Edits to a minibinder against a Bradyrhizobium head completion/stabilization protein

The target was the head completion/stabilization protein from Bradyrhizobium.

Target sequence: MDPARPLVLTRDQHALLGELVEIMGLVESLVIESAERADPIAAKKITTETAKQQAKLWAKALTGRIPDPRIAAQISIAAKEYEEVAEDRNAFVHALFEGVYARGYVQPGYQATTARRSKTGTTRSTSELQAIRDRAGALSCLIDQVARAIP

Starting minibinder sequence: MLTIEEQIQKLKDEGAILYRISDNKKAAITLMVGKLTKIMHENGITDEKIIKEEAEKLIKYQKEN

A model of the two together, with the target as the first chain:
């Protein structure tokens, strides 16, 4: 069934959005699994929490099990980034791409409009989407790395 | 409210810490360059050349501090 309006994102923009979604699934799995491994009691309901609460539970669980203060600093940075990347992902997932579908393509510097909640019509670009995808990929690597330090 | 320059300086300081302590140096760099791109765009700077130049400065700062 075709949608009520034509899709407006390019194939490359669809790929970036799809990759972001897939990478965030990996990031979330790494957060949940490592928090449960570090402190299964504290992490019992982590799967049903918001990203903000998941970040807090994750950081507490891992910091409580990993004595190295350098890794504690890395955990703190990664936890903050998890919340921020999840928020940025949500902004793109819930976006309405009005400006783009008038032409059916996006070029460098062309911006998709996000109008969620109508509070702010924030214009978003392909380079922003790529930066968020890259941040999510980097975050997955950092979380995987600190999870390996759990005794 | 922080100026763009203050936001970038906070990012540089965070990035230097992350670079020093992270075993995965590429991930540390990639994360901070992505955050820089967000800061630039939020402040209305979308010129790819300008963002690339600032990213190169950020990477250099991370490695040196």

Nothing was tested at the bench, and all structures and effects on binding are a model's predictions.

1. The first mutant combined A27V and K35R in the binder's second helix. Ala27 had rested against target Ala138 and Leu142, while Lys35 had formed salt bridges with target Glu81 and Glu84. Predicted affinity decreased sharply, and the starting sequence remained the working design. The mutant could not be placed reliably on the target. Branched valine or the broader head of arginine may have fitted poorly.

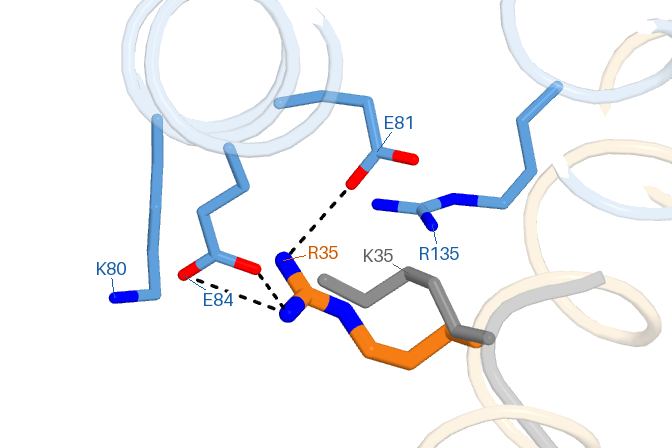
K35R, with the old side chain in gray, the new one in orange, and target Lys80, Glu81, Glu84 and Arg135 in blue. Only one of the repeated predictions is pictured each time, with dashes for its possible hydrogen bonds; the text follows the consensus of the predictions, so the two can differ.

2. I17E changed a first-helix residue with no stable target contact, and K38M replaced a second-helix lysine that paired with target Asp88 but lay near the positive target Arg135. Predicted binding was improved, and both edits entered the working design. Glu17 only grazed target Ala73, whereas Met38 settled against target Glu128, Ala131, Ile132 and Arg135. Exchanging charge repulsion for nonpolar packing probably outweighed the lost salt bridge and other lost contacts, although the two edits were not separated.

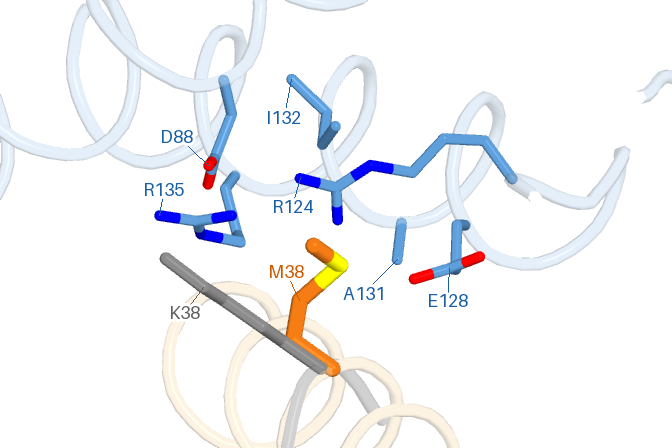
K38M among target Asp88, Glu128, Ala131, Ile132 and Arg135.

3. D23Q, in the loop after the first helix, was paired with G34W in the second helix. Asp23 had lightly touched target Gln145, and Gly34 had just reached target Ala131 and Arg135. The pair was predicted to be severely damaging. No dependable binding arrangement emerged, plausibly because tryptophan needed far more room than the glycine site offered.

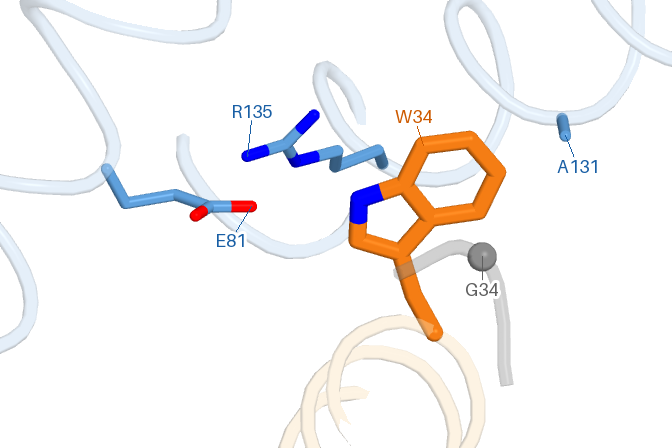
G34W with target Glu81, Ala131 and Arg135.

4. E17S and L18F altered neighbors in the first helix, where Glu17 had brushed target Ala73 and Leu18 had leaned on target Ile77. This mutant was a much poorer predicted binder than the working design. Its position on the target was uncertain, so contacts could not show whether the bulkier ring or serine's weaker helix preference mattered.

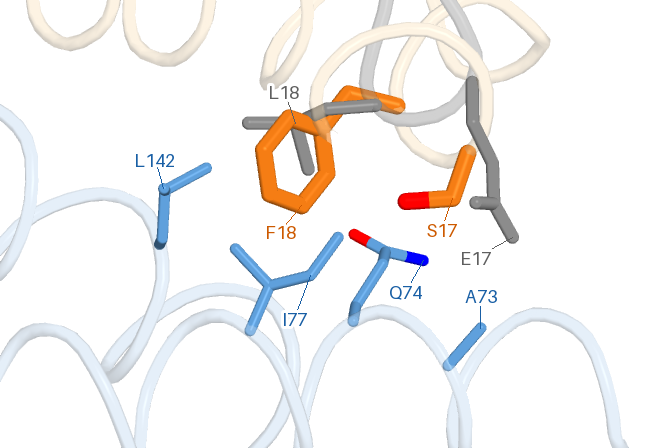
L18F and E17S, overlaid on the working design's pose, near target Ala73, Gln74, Ile77 and Leu142.

5. E14K reversed a first-helix charge at the margin of target Ile77, while K35M removed the lysine that bridged target Glu81 and Glu84. Predicted binding was greatly reduced. The model found no convincing complex. Methionine cannot pair with carboxylates, which made the loss of those salt bridges a reasonable, though unisolated, explanation.

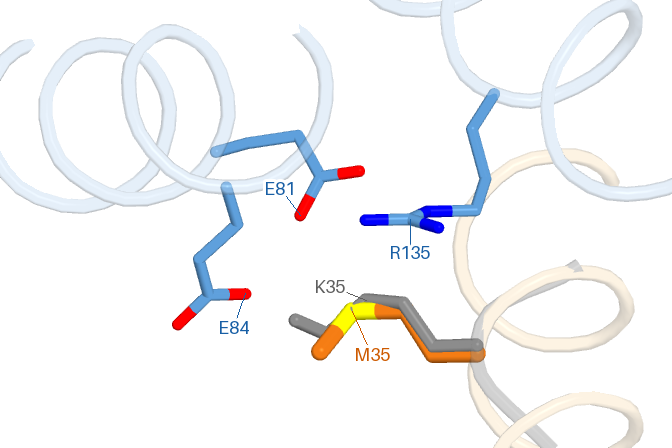
K35M, superimposed on the working design's pose, with target Glu81, Glu84 and Arg135.

6. E17F replaced the glutamate bordering target Ala73, and M38R replaced the methionine lying against target Glu128, Ala131, Ile132 and Arg135. A large decrease in predicted affinity followed. Phe17 made fuller contact with target Ala73, and Arg38 formed salt bridges with target Glu84, Glu87 and Asp88. These apparently did not compensate for giving up the methionine's packing and returning a positive charge near target Arg135. Binder Ile21 and His41 also lost hydrogen bonds to the target.

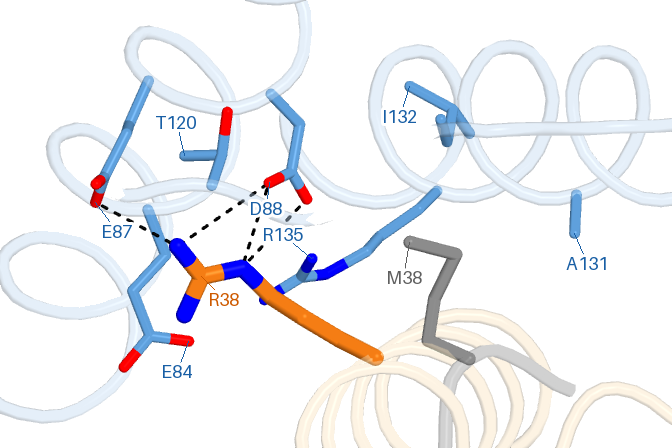
M38R with target Glu84, Glu87, Asp88, Ile132 and Arg135.

7. A27M and T37N both fell in the second helix, where Ala27 had contacted target Ala138 and Leu142, and Thr37 had met target Ala131. Together they were predicted to be harmful. Met27 additionally reached target Cys141, and Asn37 gained a hydrogen bond to target Ser127, but the backbone hydrogen bond between binder Asn24 and target Gln145 disappeared. The longer side chain at position 27 may have displaced the adjacent loop.

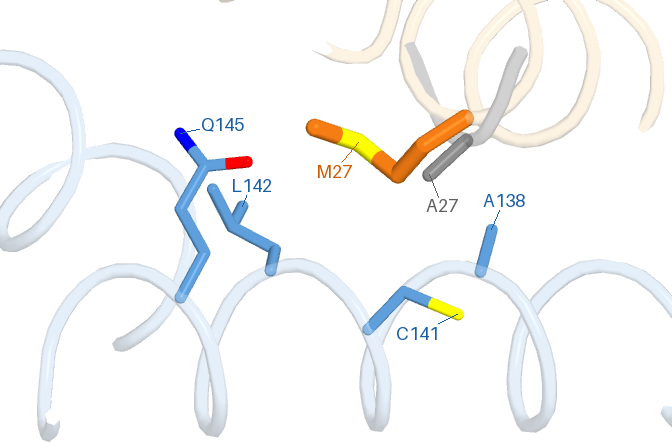
A27M beside target Ala138, Cys141, Leu142 and Gln145.

8. E14K and L18F were next combined with each other. Both original residues had faced target Ile77, Glu14 marginally and Leu18 closely. Predicted binding was reduced. Lys14 held no lasting contact, while Phe18 touched target Ile77 and Leu142, so the contacts did not clearly explain the decline. Because this mutant still had a defined pose, neither edit alone seemed sufficient to account for the uncertain placement of mutants 4 and 5.

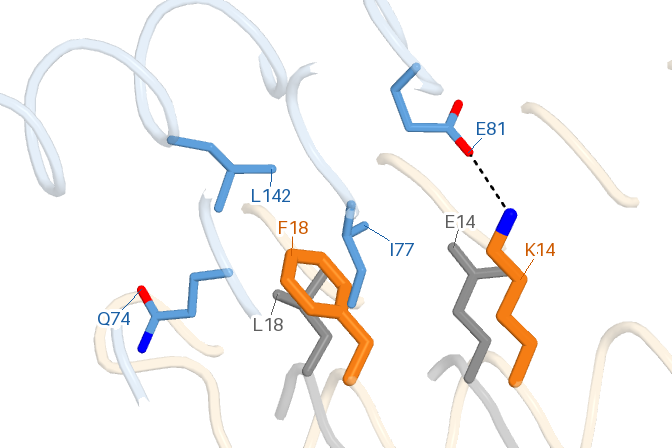
L18F and E14K with target Gln74, Ile77, Glu81 and Leu142.

9. I21K and D23G changed the end of the first helix and the following loop. Ile21 had nestled against target Arg70, Ala73 and Gln74, and Asp23 had skimmed target Gln145. The result was a far poorer predicted binder. Lys21 kept a backbone hydrogen bond to target Gln74 but none of the packing, and Gly23 made only glancing contacts. Lost nonpolar surface and a more flexible loop were both plausible causes.

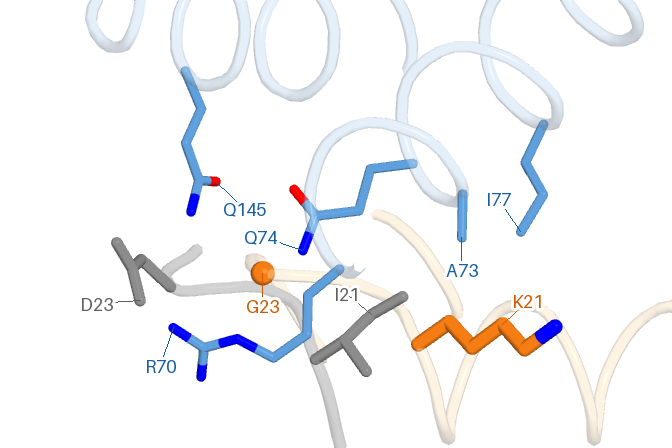
I21K and D23G near target Arg70, Ala73, Gln74 and Gln145.

10. E14Y and G34S replaced two residues with faint contacts, Glu14 to target Ile77 and Gly34 to target Ala131 and Arg135. Predicted affinity decreased markedly. Tyr14 lay against target Ile77 and hydrogen-bonded to target Glu81, while Ser34 pressed on both of the glycine's neighbors and bonded to the backbone of target Ala131. Binder Leu31, however, lost contact with target Arg135, suggesting that even a small side chain at position 34 might disturb the fit between helices.

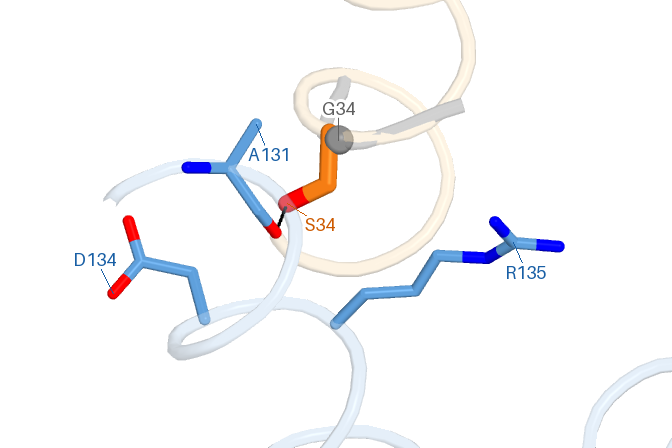
G34S with target Ala131, Asp134 and Arg135.

11. G34A and T37I added nonpolar bulk where Gly34 had approached target Ala131 and Arg135, and Thr37 had rested on that same alanine. The combination was predicted to be very harmful. No trustworthy pose was obtained. Crowding at position 34 would fit the tryptophan, serine and alanine results alike, although each came with a second edit.

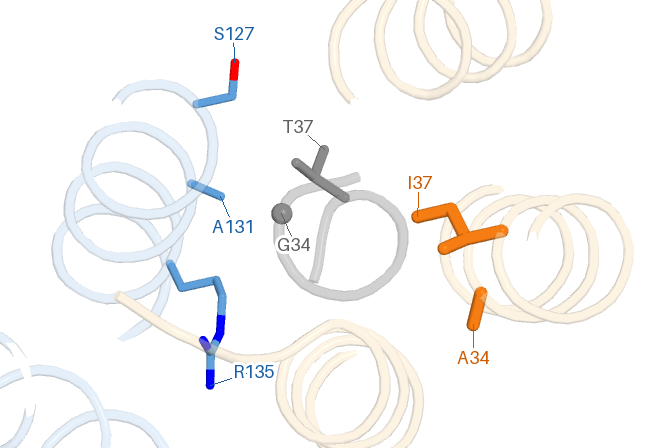
T37I and G34A, laid over the working design's pose, with target Ser127, Ala131 and Arg135.

12. E6Q in the first helix and Q62M in the third changed residues that had no persistent contact with the target. Predicted affinity increased, and this mutant became the working design. Neither new residue engaged the target, so the contacts did not explain the gain. An effect on the binder's own fold or charge was possible.

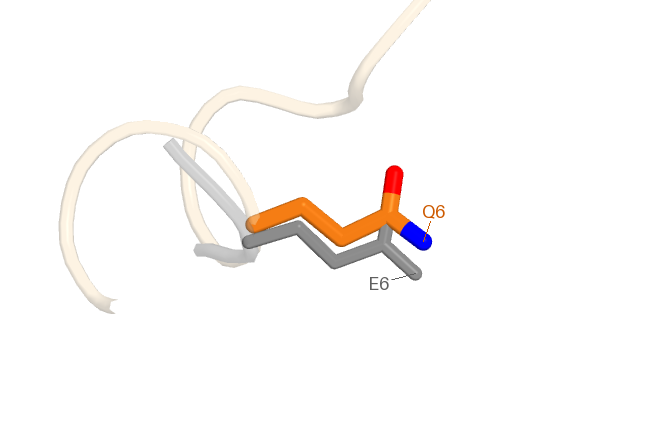
E6Q, with no target residue near enough to be drawn.

13. D23N altered the loop residue at the edge of target Gln145, and M38E put an acid where methionine had contacted target Glu128, Ala131, Ile132 and Arg135. Predicted binding was strongly reduced. Asn23 remained peripheral. Glu38 formed a salt bridge with target Arg135 but came close to target Asp88 and kept only part of the packing. With both charges nearby, this site seemed to repel an acid on one side and a base on the other.

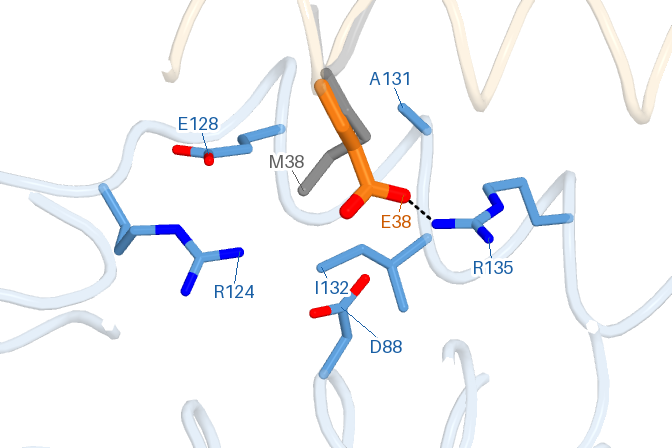
M38E among target Asp88, Glu128, Ile132 and Arg135.

14. L31R and M38H replaced two nonpolar residues of the second helix. Leu31 had lain along target Glu81 and Arg135, and Met38 had covered the patch around target Ile132. These edits were predicted to be highly damaging. The model could not settle on a bound position, perhaps because polar groups were poor substitutes for the hydrophobic side chains flanking target Arg135.

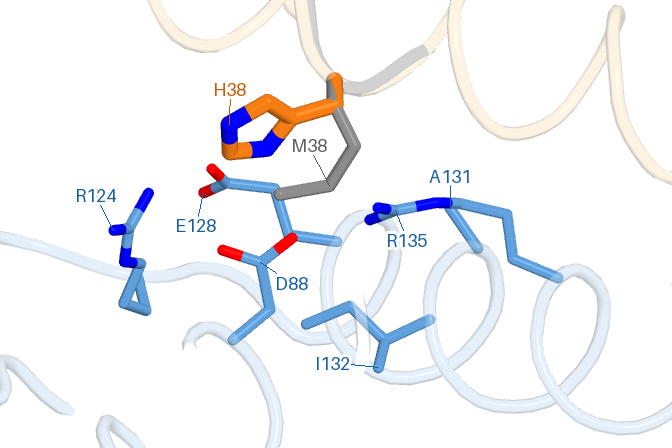
M38H, placed on the working design's pose, with target Asp88, Glu128, Ala131, Ile132 and Arg135.

15. H41N and E48D shortened two side chains. His41, in the second helix, had hydrogen-bonded to target Ser125 and rested against target Glu128, while Glu48, in the third, had scarcely reached target Ser127. Predicted affinity decreased steeply. Asn41 kept both of the histidine's interactions and Asp48 lost only a marginal one, leaving the size of the decline unexplained.

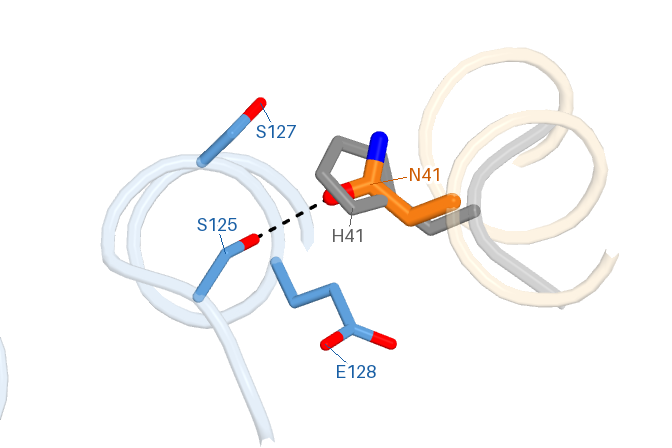
H41N with target Ser125, Ser127 and Glu128.

16. D23E lengthened the loop residue that brushed target Gln145, and M32F replaced a second-helix methionine with no regular target contact. The pair was predicted to be advantageous and was carried into the working design. Glu23 stayed marginal, whereas Phe32 reached target Ile77. Binder Leu18 gained contact with target Leu142 as binder Ala27 lost it, and binder Ile21 left target Ala73. The aromatic ring probably extended the hydrophobic interface, though its contribution was not isolated.

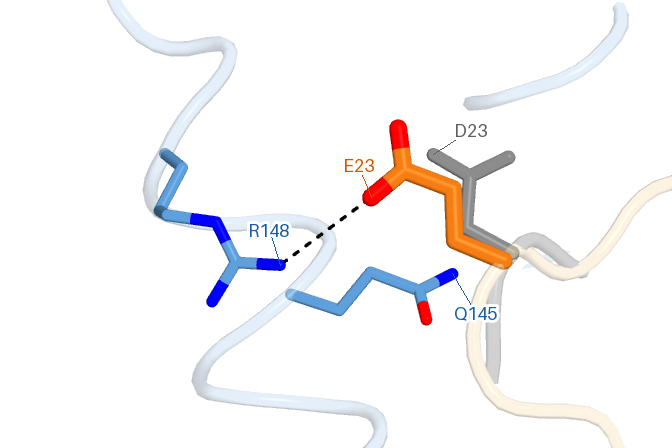
D23E near target Gln145 and Arg148.

17. E17D shortened the glutamate beside target Ala73, and H41Q replaced the histidine lying against target Glu128. This mutant was a poorer predicted binder. Asp17 made no consistent contact, while Gln41 stayed against target Glu128 and hydrogen-bonded to target Ser125 and Ser127. The cost may have arisen elsewhere: binder Glu42 approached the like-charged target Glu128, binder Leu18 left target Leu142, and binder Ser22 lost its hydrogen bond to target Gln145.

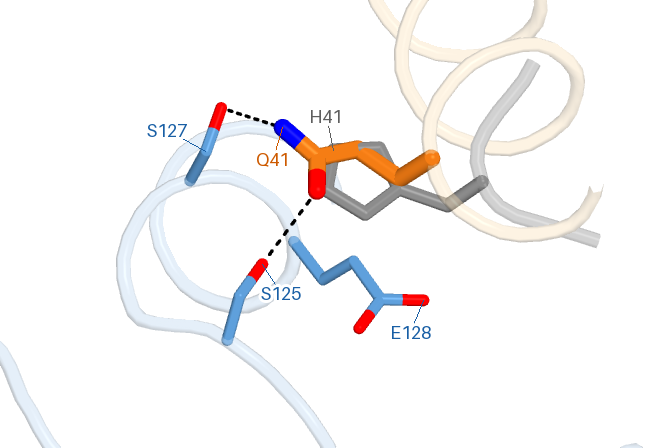
H41Q beside target Ser125, Ser127 and Glu128.

18. E23M replaced the loop glutamate that grazed target Gln145, and A27G removed the methyl group resting on target Ala138. Predicted binding was substantially reduced. Met23 lay against target Gln145, but binder Ser22 lost its hydrogen bond to that residue, and Gly27 hardly reached target Ala138. Glycine may have left a gap and loosened the helix.

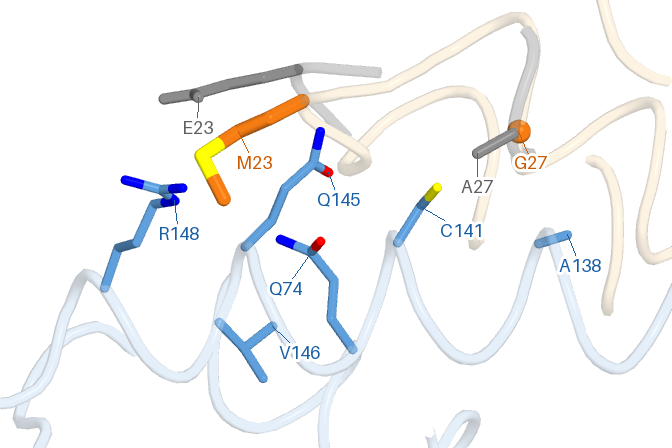
E23M and A27G with target Gln74, Ala138, Cys141, Gln145 and Arg148.

The best design was mutant 16, which carried E6Q, I17E, D23E, M32F, K38M and Q62M. It was a far better predicted binder than the starting sequence, and its interface was modelled with confidence.

Final sequence: MLTIEQQIQKLKDEGAELYRISENKKAAITLFVGKLTMIMHENGITDEKIIKEEAEKLIKYMKEN

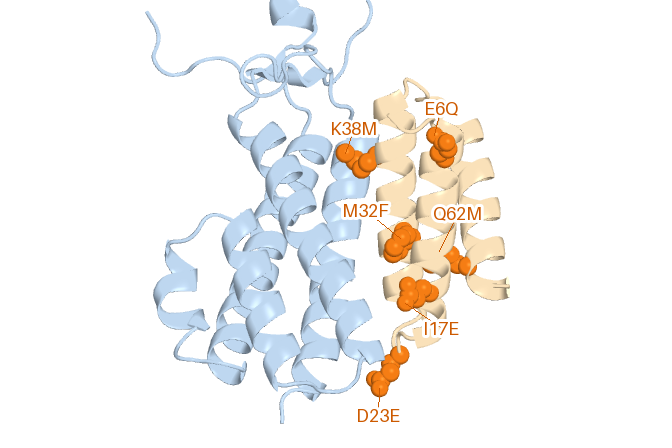
The whole final complex, with the target in pale blue, the binder in pale orange, and side chains that differ from the start as orange spheres.

Because edits came in pairs, preferences at single positions remained inferences. The predictions favored hydrophobic binder residues against the target's helices: Leu18 and Phe32 at target Ile77, Ile21 at target Gln74, Leu31 along target Glu81 and Arg135, and an uncharged Met38 at target Ile132 and Arg135. Polar support came from a positive binder Lys35 facing target Glu81 and Glu84, and from hydrogen bonds joining binder Ser22 and Asn24 to target Gln145. Binder Thr30, Thr37 and His41 lined the target helix running from Glu128 to Ala138.

Where the helices approached closely, the predictions favored small binder residues, with glycine at position 34 and alanine, rather than anything larger or smaller that was tried, at position 27. They disfavored mutants that placed a charge at binder positions 21, 31 or 38, or replaced Lys35 or His41. Additional hydrogen bonds and salt bridges did not improve predicted binding in mutants that gave up existing packing or loop contacts.